# A helical minibinder against a CoA-binding domain

The starting design was a 67-residue minibinder that laid its second and third helices, and the loop between them, against a CoA-binding domain-containing protein from Bacteroidota. All structures and binding outcomes here came from computation, not experiment.

Target: MTETFKSQINNNQIDSYHKNKKTVVIGASAKPIRYSYSAVSNLKKKGYPVEAIGLRKDLIGDVEIQTGRPLIKGTHTVTIYVGPKNQSGFYDYIINELQPKRIIFNPGTENDEFEALARGKGIEVLVGCTLVMLASDSF

Starting binder: MSQREMFEEFAARRTPKQRESLYRFFDAFGDLPDEEFIRRSVAQLARIFGLSPAARDELLRIVLAGR

Predicted complex (target, then binder):
Amino acid sequence: MTETFKSQINNNQIDSYHKNKKTVVIGASAKPIRYSYSAVSNLKKKGYPVEAIGLRKDLIGDVEIQTGRPLIKGTHTVTIYVGPKNQSGFYDYIINELQPKRIIFNPGTENDEFEALARGKGIEVLVGCTLVMLASDSF
Amino acid sequence: MSQREMFEEFAARRTPKQRESLYRFFDAFGDLPDEEFIRRSVAQLARIFGLSPAARDELLRIVLAGR
Repeated sequence: MTETFKSQINNNQIDSYHKNKKTVVIGASAKPIRYSYSAVSNLKKKGYPVEAIGLRKDLIGDVEIQTGRPLIKGTHTVTIYVGPKNQSGFYDYIINELQPKRIIFNPGTENDEFEALARGKGIEVLVGCTLVMLASDSF
Repeated sequence: MSQREMFEEFAARRTPKQRESLYRFFDAFGDLPDEEFIRRSVAQLARIFGLSPAARDELLRIVLAGR
């Protein structure tokens, strides 16, 4: 069923499905050895709208790494690649400006305080690896 | 036996859908240096596939062999 369904999905259905999951990567890096680099690259390759936020302006393919707290509309998913000690400056921005449906805390980014704040605002919290979700079609 | 060969033998024992996902996973993680991130990611994938602890540990050894 999954293989048949996947092979029979037309391009318009695939485009619509992915368009509804605009993803903001927090802690993006242009260094290929970084997991956040791979996350931006794989999100783009699979057709998800992706925005990247990091410490230094740079490029991952054709995706610009933005600095600061840019205005981004229509965010569905935020995926965190910033360690918990560096997350508190993002709480208000992510919860109240981006307002995602869900936040993914990748391995090593878990933060009890931020997770509780997000859940308190009705945001789904997932603890897990974004790259695994993309590889297994569970994103 | 090379990492790639070990991986291919492991993948051949999975369902076709799991094998497809494993190849995408291996391409994403094969050269990344962070062992803890890899361990957590393999555990996540193993849970999704319903792998036994032995199969999970085998996959982990294969992925880490490239470090």

The binder's Phe25, Phe29, Gln44 and Leu45 gathered around target Val132, while its Phe37 lay against target Tyr35, Pro107 and Cys129. Salt bridges joined binder Arg24 to target Asp137 and binder Arg40 to target Glu110. Each trial made replacements in the template, the best binder so far, and was judged against it.

## Trial 1: D34E and L45Y

Asp34, in the loop, touched target Tyr35 and hydrogen-bonded to it through its own backbone; Leu45, in helix 3, met target Val132. With glutamate and tyrosine substituted, predicted affinity fell. No reliable pose emerged to implicate either replacement.

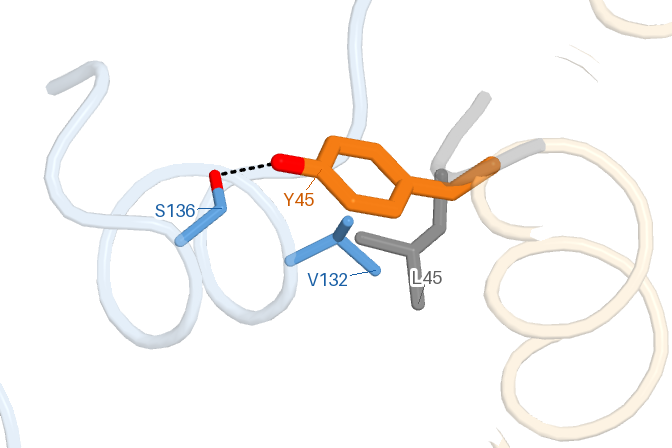
L45Y near target Val132 and Ser136, with the old side chain gray, the new orange and target residues blue. Here and below, any dashes link polar atoms that lie close in one sampled model; the text goes by what most predictions agree on, which may be fewer bonds.

## Trial 2: F37W

Tryptophan replaced Phe37, the helix 3 ring against target Tyr35, Pro107 and Cys129. Predicted affinity was essentially unchanged, and the template stayed. The indole kept those partners and hydrogen-bonded to the target's Pro107 backbone, without evident benefit.

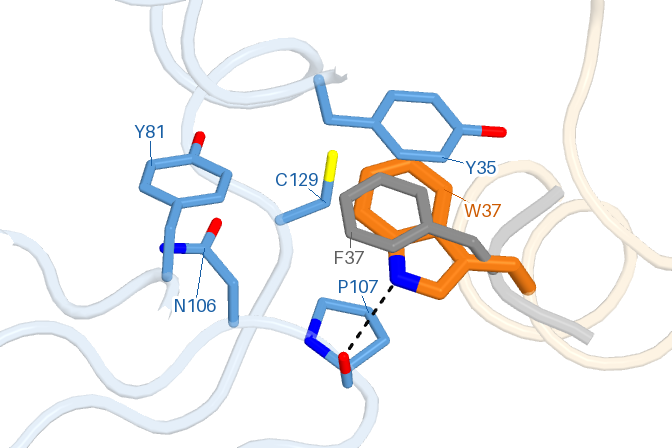
F37W among target Tyr35, Pro107 and Cys129.

## Trial 3: S41N

Ser41, resting on target Cys129 from helix 3, became asparagine. By the model, this variant was less likely to bind. Its placement was uncertain, but a larger polar group may have been costly to bury.

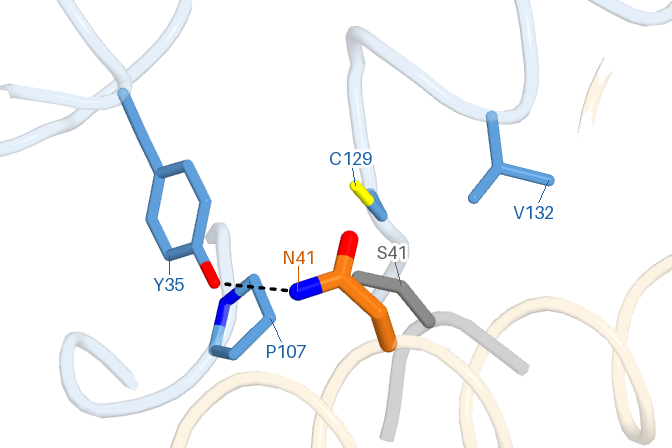
S41N beside target Cys129 and Val132.

## Trial 4: Q44W

Gln44, in helix 3, lay across target Gly128, Cys129 and Val132, hydrogen-bonding to the cysteine's backbone. Tryptophan here lowered predicted affinity. No dependable pose resulted; perhaps the rigid indole fitted poorly so near the target's main chain.

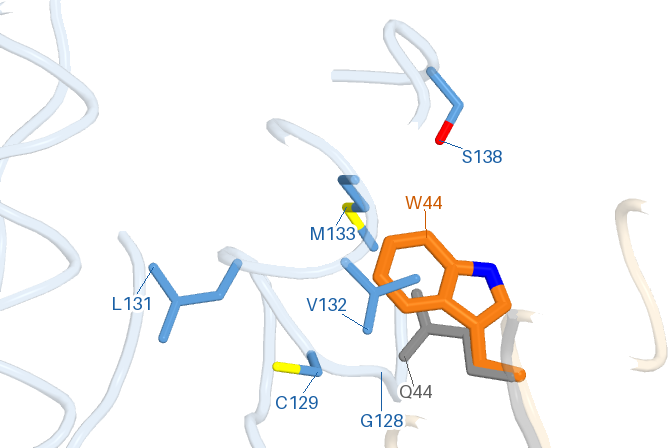
Q44W, overlaid on the template's pose, with target Gly128, Cys129 and Val132.

## Trial 5: S41M

Methionine took the place of Ser41 against target Cys129. The replacement was predicted to impair binding. The complex could not be modelled reliably, so crowding by the long side chain remained a conjecture.

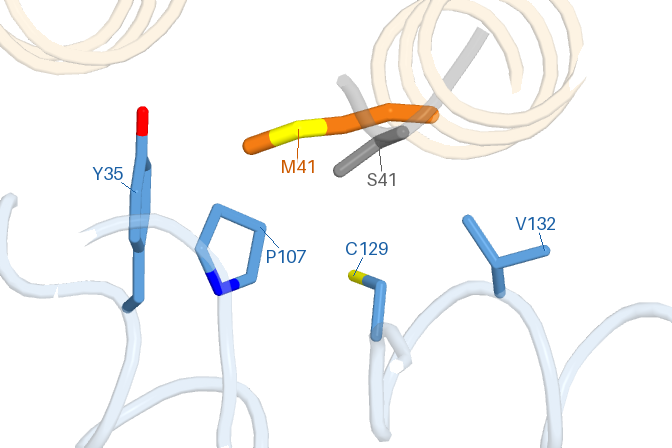
S41M near target Cys129 and Val132.

## Trial 6: F37Y and S41A

Phe37, against target Tyr35, Pro107 and Cys129, gained a hydroxyl, while Ser41, on the same cysteine, lost one. Predicted affinity rose sharply, and the variant became the template.

Tyr37 kept the ring's partners, and Ala41 only grazed target Cys129 and Val132. Removing a polar group from nonpolar surroundings may have helped, but neither replacement was tested alone.

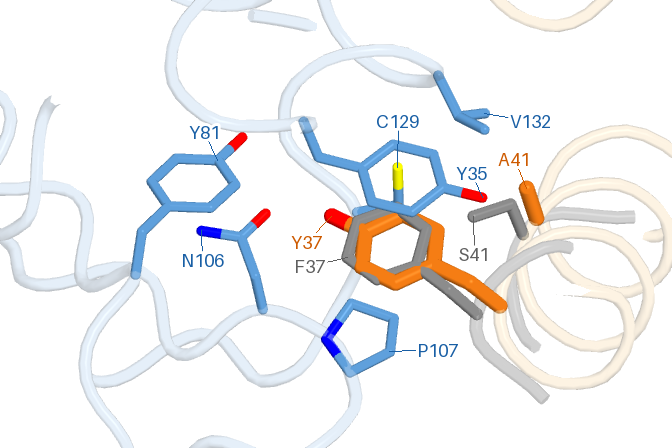
F37Y and S41A with target Tyr35, Pro107, Cys129 and Val132.

## Trial 7: K17T and F29H

In the template's helix 2, Lys17 formed a salt bridge with target Asp137, and Phe29 touched target Tyr35, Cys129, Leu131 and Val132. With threonine and histidine there, predicted affinity was far lower. The pose was uncertain; losing the charge pair or putting a polar ring on a hydrophobic patch could each have contributed.

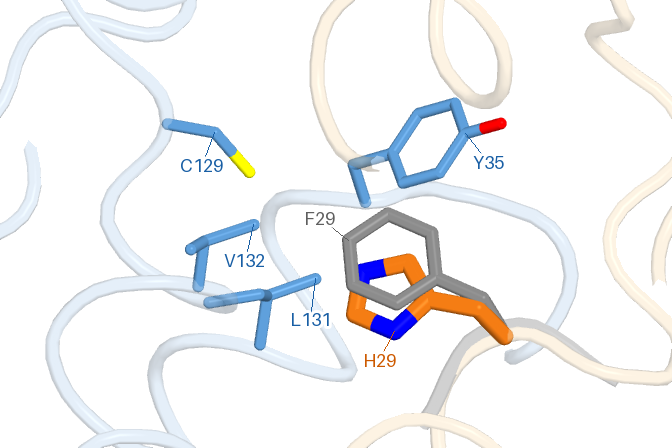
F29H, overlaid on the template's pose, with target Tyr35, Cys129, Leu131 and Val132.

## Trial 8: L32S

Serine replaced Leu32, a loop residue leaning on target Ile33 and Tyr35. This was predicted to improve binding greatly and was carried forward.

Ser32 gave up target Ile33 but stayed against the tyrosine and hydrogen-bonded to it. A small polar partner apparently suited that residue better than a bulky hydrocarbon did.

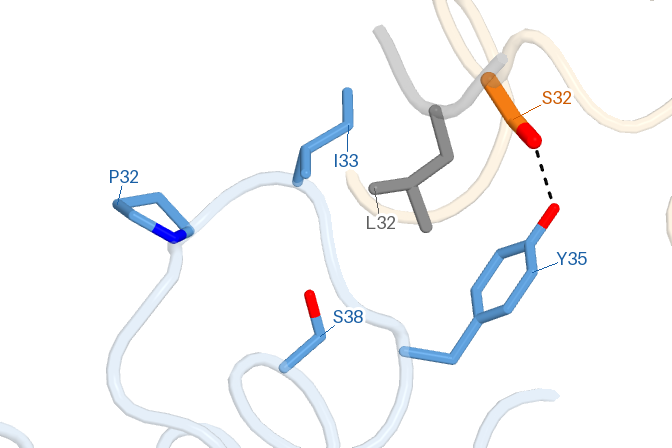
L32S beside target Ile33 and Tyr35.

## Trial 9: A41T

Ala41, which just brushed target Val132, became threonine. Predicted affinity fell steeply. Thr41 made fuller contact with target Cys129 and Val132, but may have paid for burying a hydroxyl.

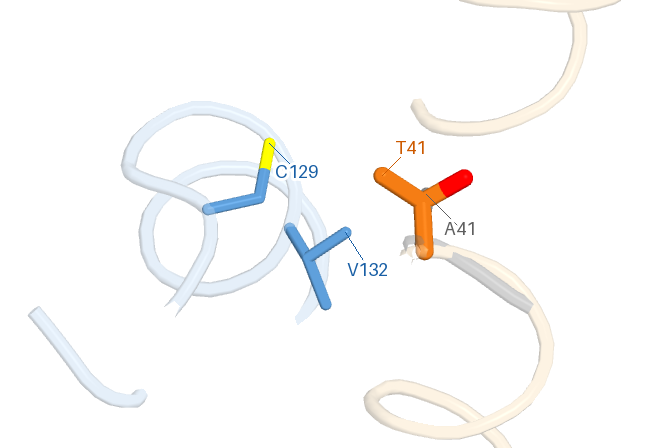
A41T against target Cys129 and Val132.

## Trial 10: R24E and Q44F

Arg24, in helix 2, paired with target Asp137 and both touched and hydrogen-bonded to target Ala135, despite the like charge of target Lys46 nearby. It became glutamate, while Gln44, bonded to the target's Cys129 backbone, became phenylalanine. The model made binding much less likely.

Glu24 paired with target Lys46 instead, and Phe44 reached target Met133. Both hydrogen bonds to the target backbone vanished, however, and binder Phe29 and Tyr37 left target Cys129, suggesting disturbed central packing.

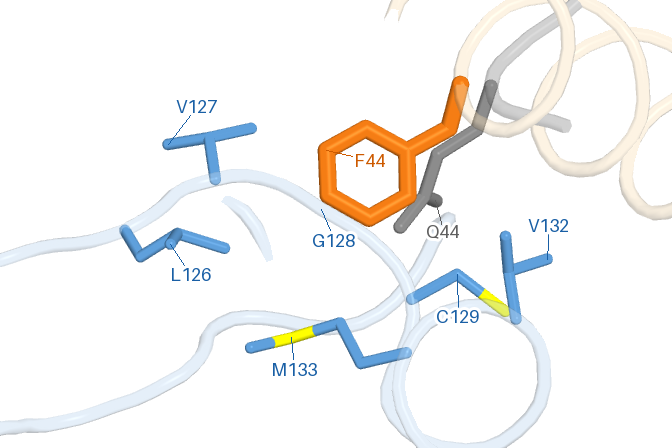
Q44F with target Gly128, Cys129, Val132 and Met133.

## Trial 11: Q44S

Gln44, spanning target Gly128, Cys129 and Val132, was shortened to serine. A large fall in predicted affinity followed. Ser44 reached only the valine, binder Phe29 lost target Cys129, and binder Ser32 no longer rested against target Tyr35. Serine was probably too short to fill the site.

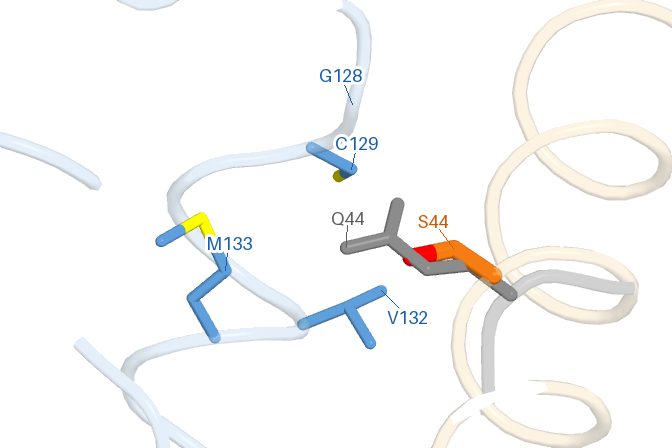
Q44S near target Gly128, Cys129 and Val132.

## Trial 12: S21Q and Q44W

Ser21, in helix 2, and Gln44 hydrogen-bonded to the target backbone at Ala135 and Cys129, respectively. Replacing them with glutamine and tryptophan left predicted affinity much lower.

Gln21 found hydrogen bonds to target Ser136 and Asp137. Trp44 spread onto target Val127 and Met133 but lost the cysteine, as did binder Phe29. Given trial 4, tryptophan was the likelier cause.

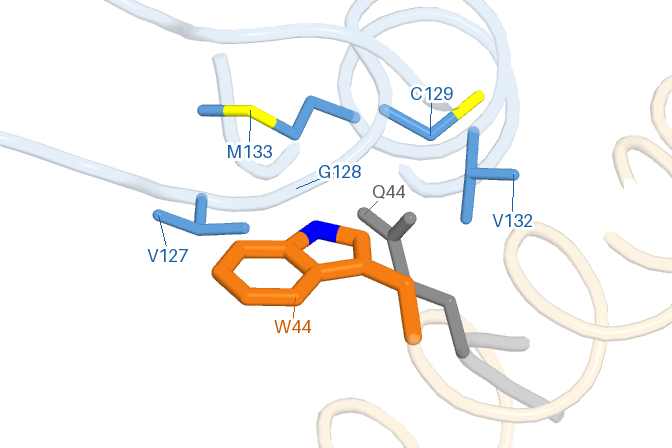
Q44W among target Val127, Cys129, Val132 and Met133.

## Trial 13: R40K and A41M

Lysine replaced Arg40, which lay on target Pro107 and paired with target Glu110; methionine replaced Ala41, near target Val132. Together they were predicted to impair binding severely.

Lys40 preserved both interactions. Met41 pressed on target Cys129 and Val132, and binder Phe29 lost both, suggesting that methionine displaced the ring.

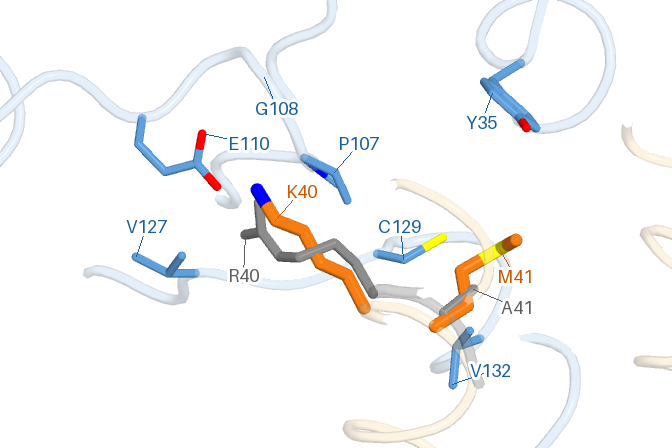
R40K and A41M with target Pro107, Glu110, Cys129 and Val132.

## Trial 14: A28I and F49I

Neither Ala28 in helix 2 nor Phe49 in helix 3 touched the target consistently. When both became isoleucine, predicted affinity was higher, and the pair entered the template.

Ile28 reached target Leu131, while Ile49 skimmed target Ser136. Binder Ser21 and Ile48 gained contact with target Ser136 and Ser138, respectively, although binder Glu20 approached the like-charged target Asp137. The hydrophobic contact from Ile28 was a plausible contributor, but its effect was not isolated.

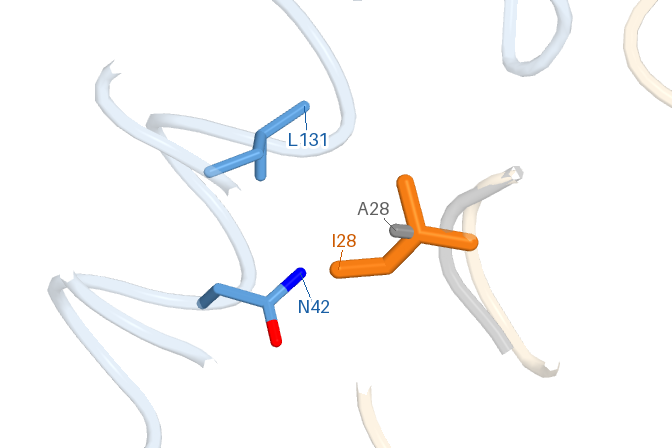
A28I beside target Asn42 and Leu131.

## Trial 15: R24K and F25L

Arg24, holding target Ala135 and Asp137, became lysine, and its neighbour Phe25, on target Val132, became leucine. Predicted affinity dropped a long way.

Lys24 lost the salt bridge and backbone hydrogen bond yet remained near target Lys46. Leu25 added target Leu131 and Ala135, while binder Phe29 lost that leucine. Either the missing polar bonds or the rearranged packing could have been responsible.

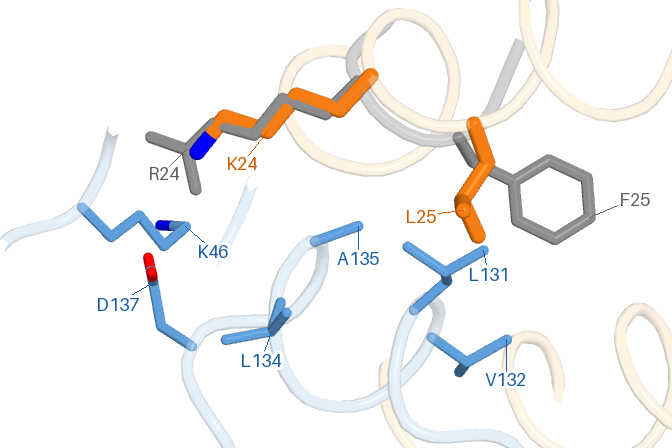
R24K and F25L with target Lys46, Val132, Ala135 and Asp137.

## Trial 16: R24K and F29M

Lysine again replaced Arg24 opposite target Ala135 and Asp137, and methionine replaced Phe29 against target Tyr35, Cys129, Leu131 and Val132. Binding became less likely, by the model.

Lys24 kept the salt bridge but not the hydrogen bond, and Met29 missed target Cys129 and Val132. Each seemed only a partial substitute for a broad, flat group.

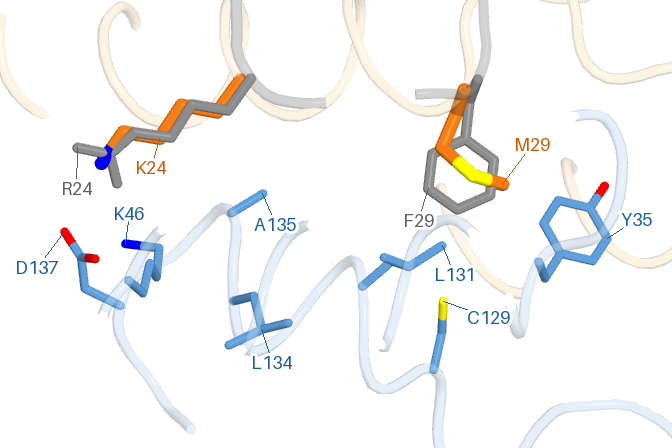
R24K and F29M with target Tyr35, Leu131, Ala135 and Asp137.

## Trial 17: I28V and Q44L

Ile28, on target Leu131, was trimmed to valine, and Gln44, across target Gly128, Cys129 and Val132, became leucine. Predicted affinity held about level, so the template was retained.

Both new residues kept their predecessors' packing partners. Leucine's side chain cannot hydrogen-bond, which suggested that fit at position 44 mattered more than glutamine's polar link.

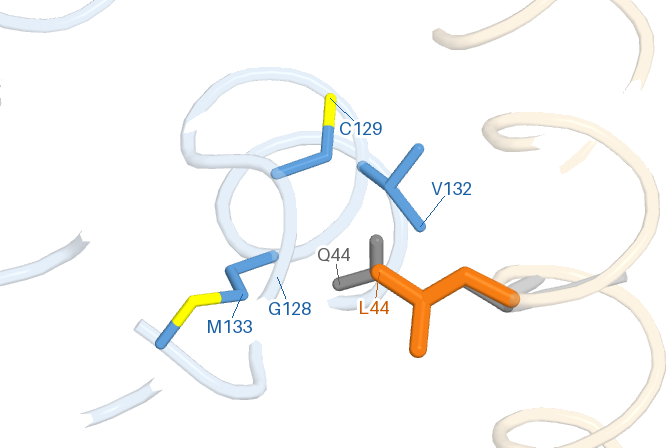
Q44L against target Gly128, Cys129 and Val132.

## Trial 18: Y37F and A41I

Tyr37, on target Tyr35, Pro107 and Cys129, reverted to phenylalanine, while Ala41, scarcely reaching target Val132, became isoleucine. Predicted affinity hardly moved, and neither replacement was kept.

Ile41 contacted target Cys129 and Val132, and Phe37 released the cysteine. Position 41 could evidently hold a larger, branched hydrocarbon in this setting, so size alone did not explain the earlier losses there.

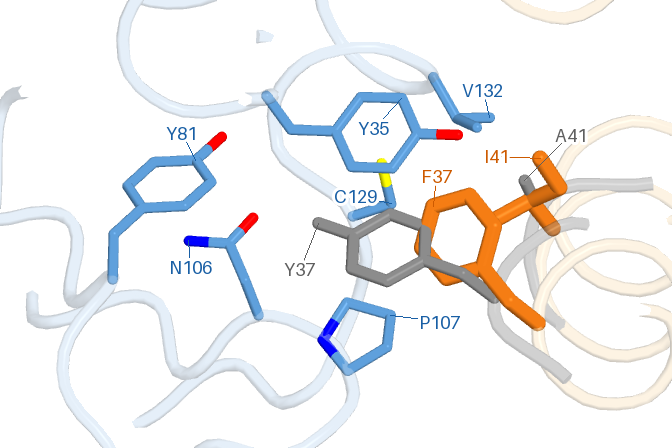
Y37F and A41I with target Tyr35, Pro107, Cys129 and Val132.

## The final design

The best design came from trial 14 and carried A28I, L32S, F37Y, S41A and F49I. Its interface was modelled with confidence, and its predicted affinity was far higher than the starting design's.

Final binder: MSQREMFEEFAARRTPKQRESLYRFFDIFGDSPDEEYIRRAVAQLARIIGLSPAARDELLRIVLAGR

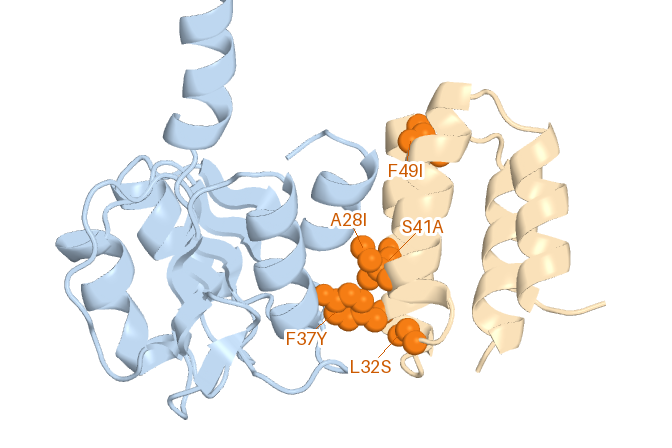
The final complex, with the target pale blue, the binder pale orange and side chains changed from the start as orange spheres.

## What the target wants from a binder

The predictions favored hydrophobic cover over target Tyr35, Pro107, Cys129, Leu131 and Val132. On the binder, this meant phenylalanine at 25 and 29, isoleucine or valine at 28, an aromatic ring at 37 and leucine at 45. Position 44 suited medium-sized glutamine or leucine, and position 41 suited alanine, or isoleucine alongside Phe37.

Around that core, the predictions favored polar links from binder to target: Ser32 to Tyr35, Ser21 and Arg24 to the Ala135 backbone, Arg24 to Asp137, and Arg40 to Glu110.

They disfavored polar side chains or methionine at binder position 41, serine or large rings at 44, and leucine at 32. Variants lacking the binder's Arg24, Phe25, Phe29 or Leu45 also had lower predicted affinity, although each carried a second replacement that may have shared the blame.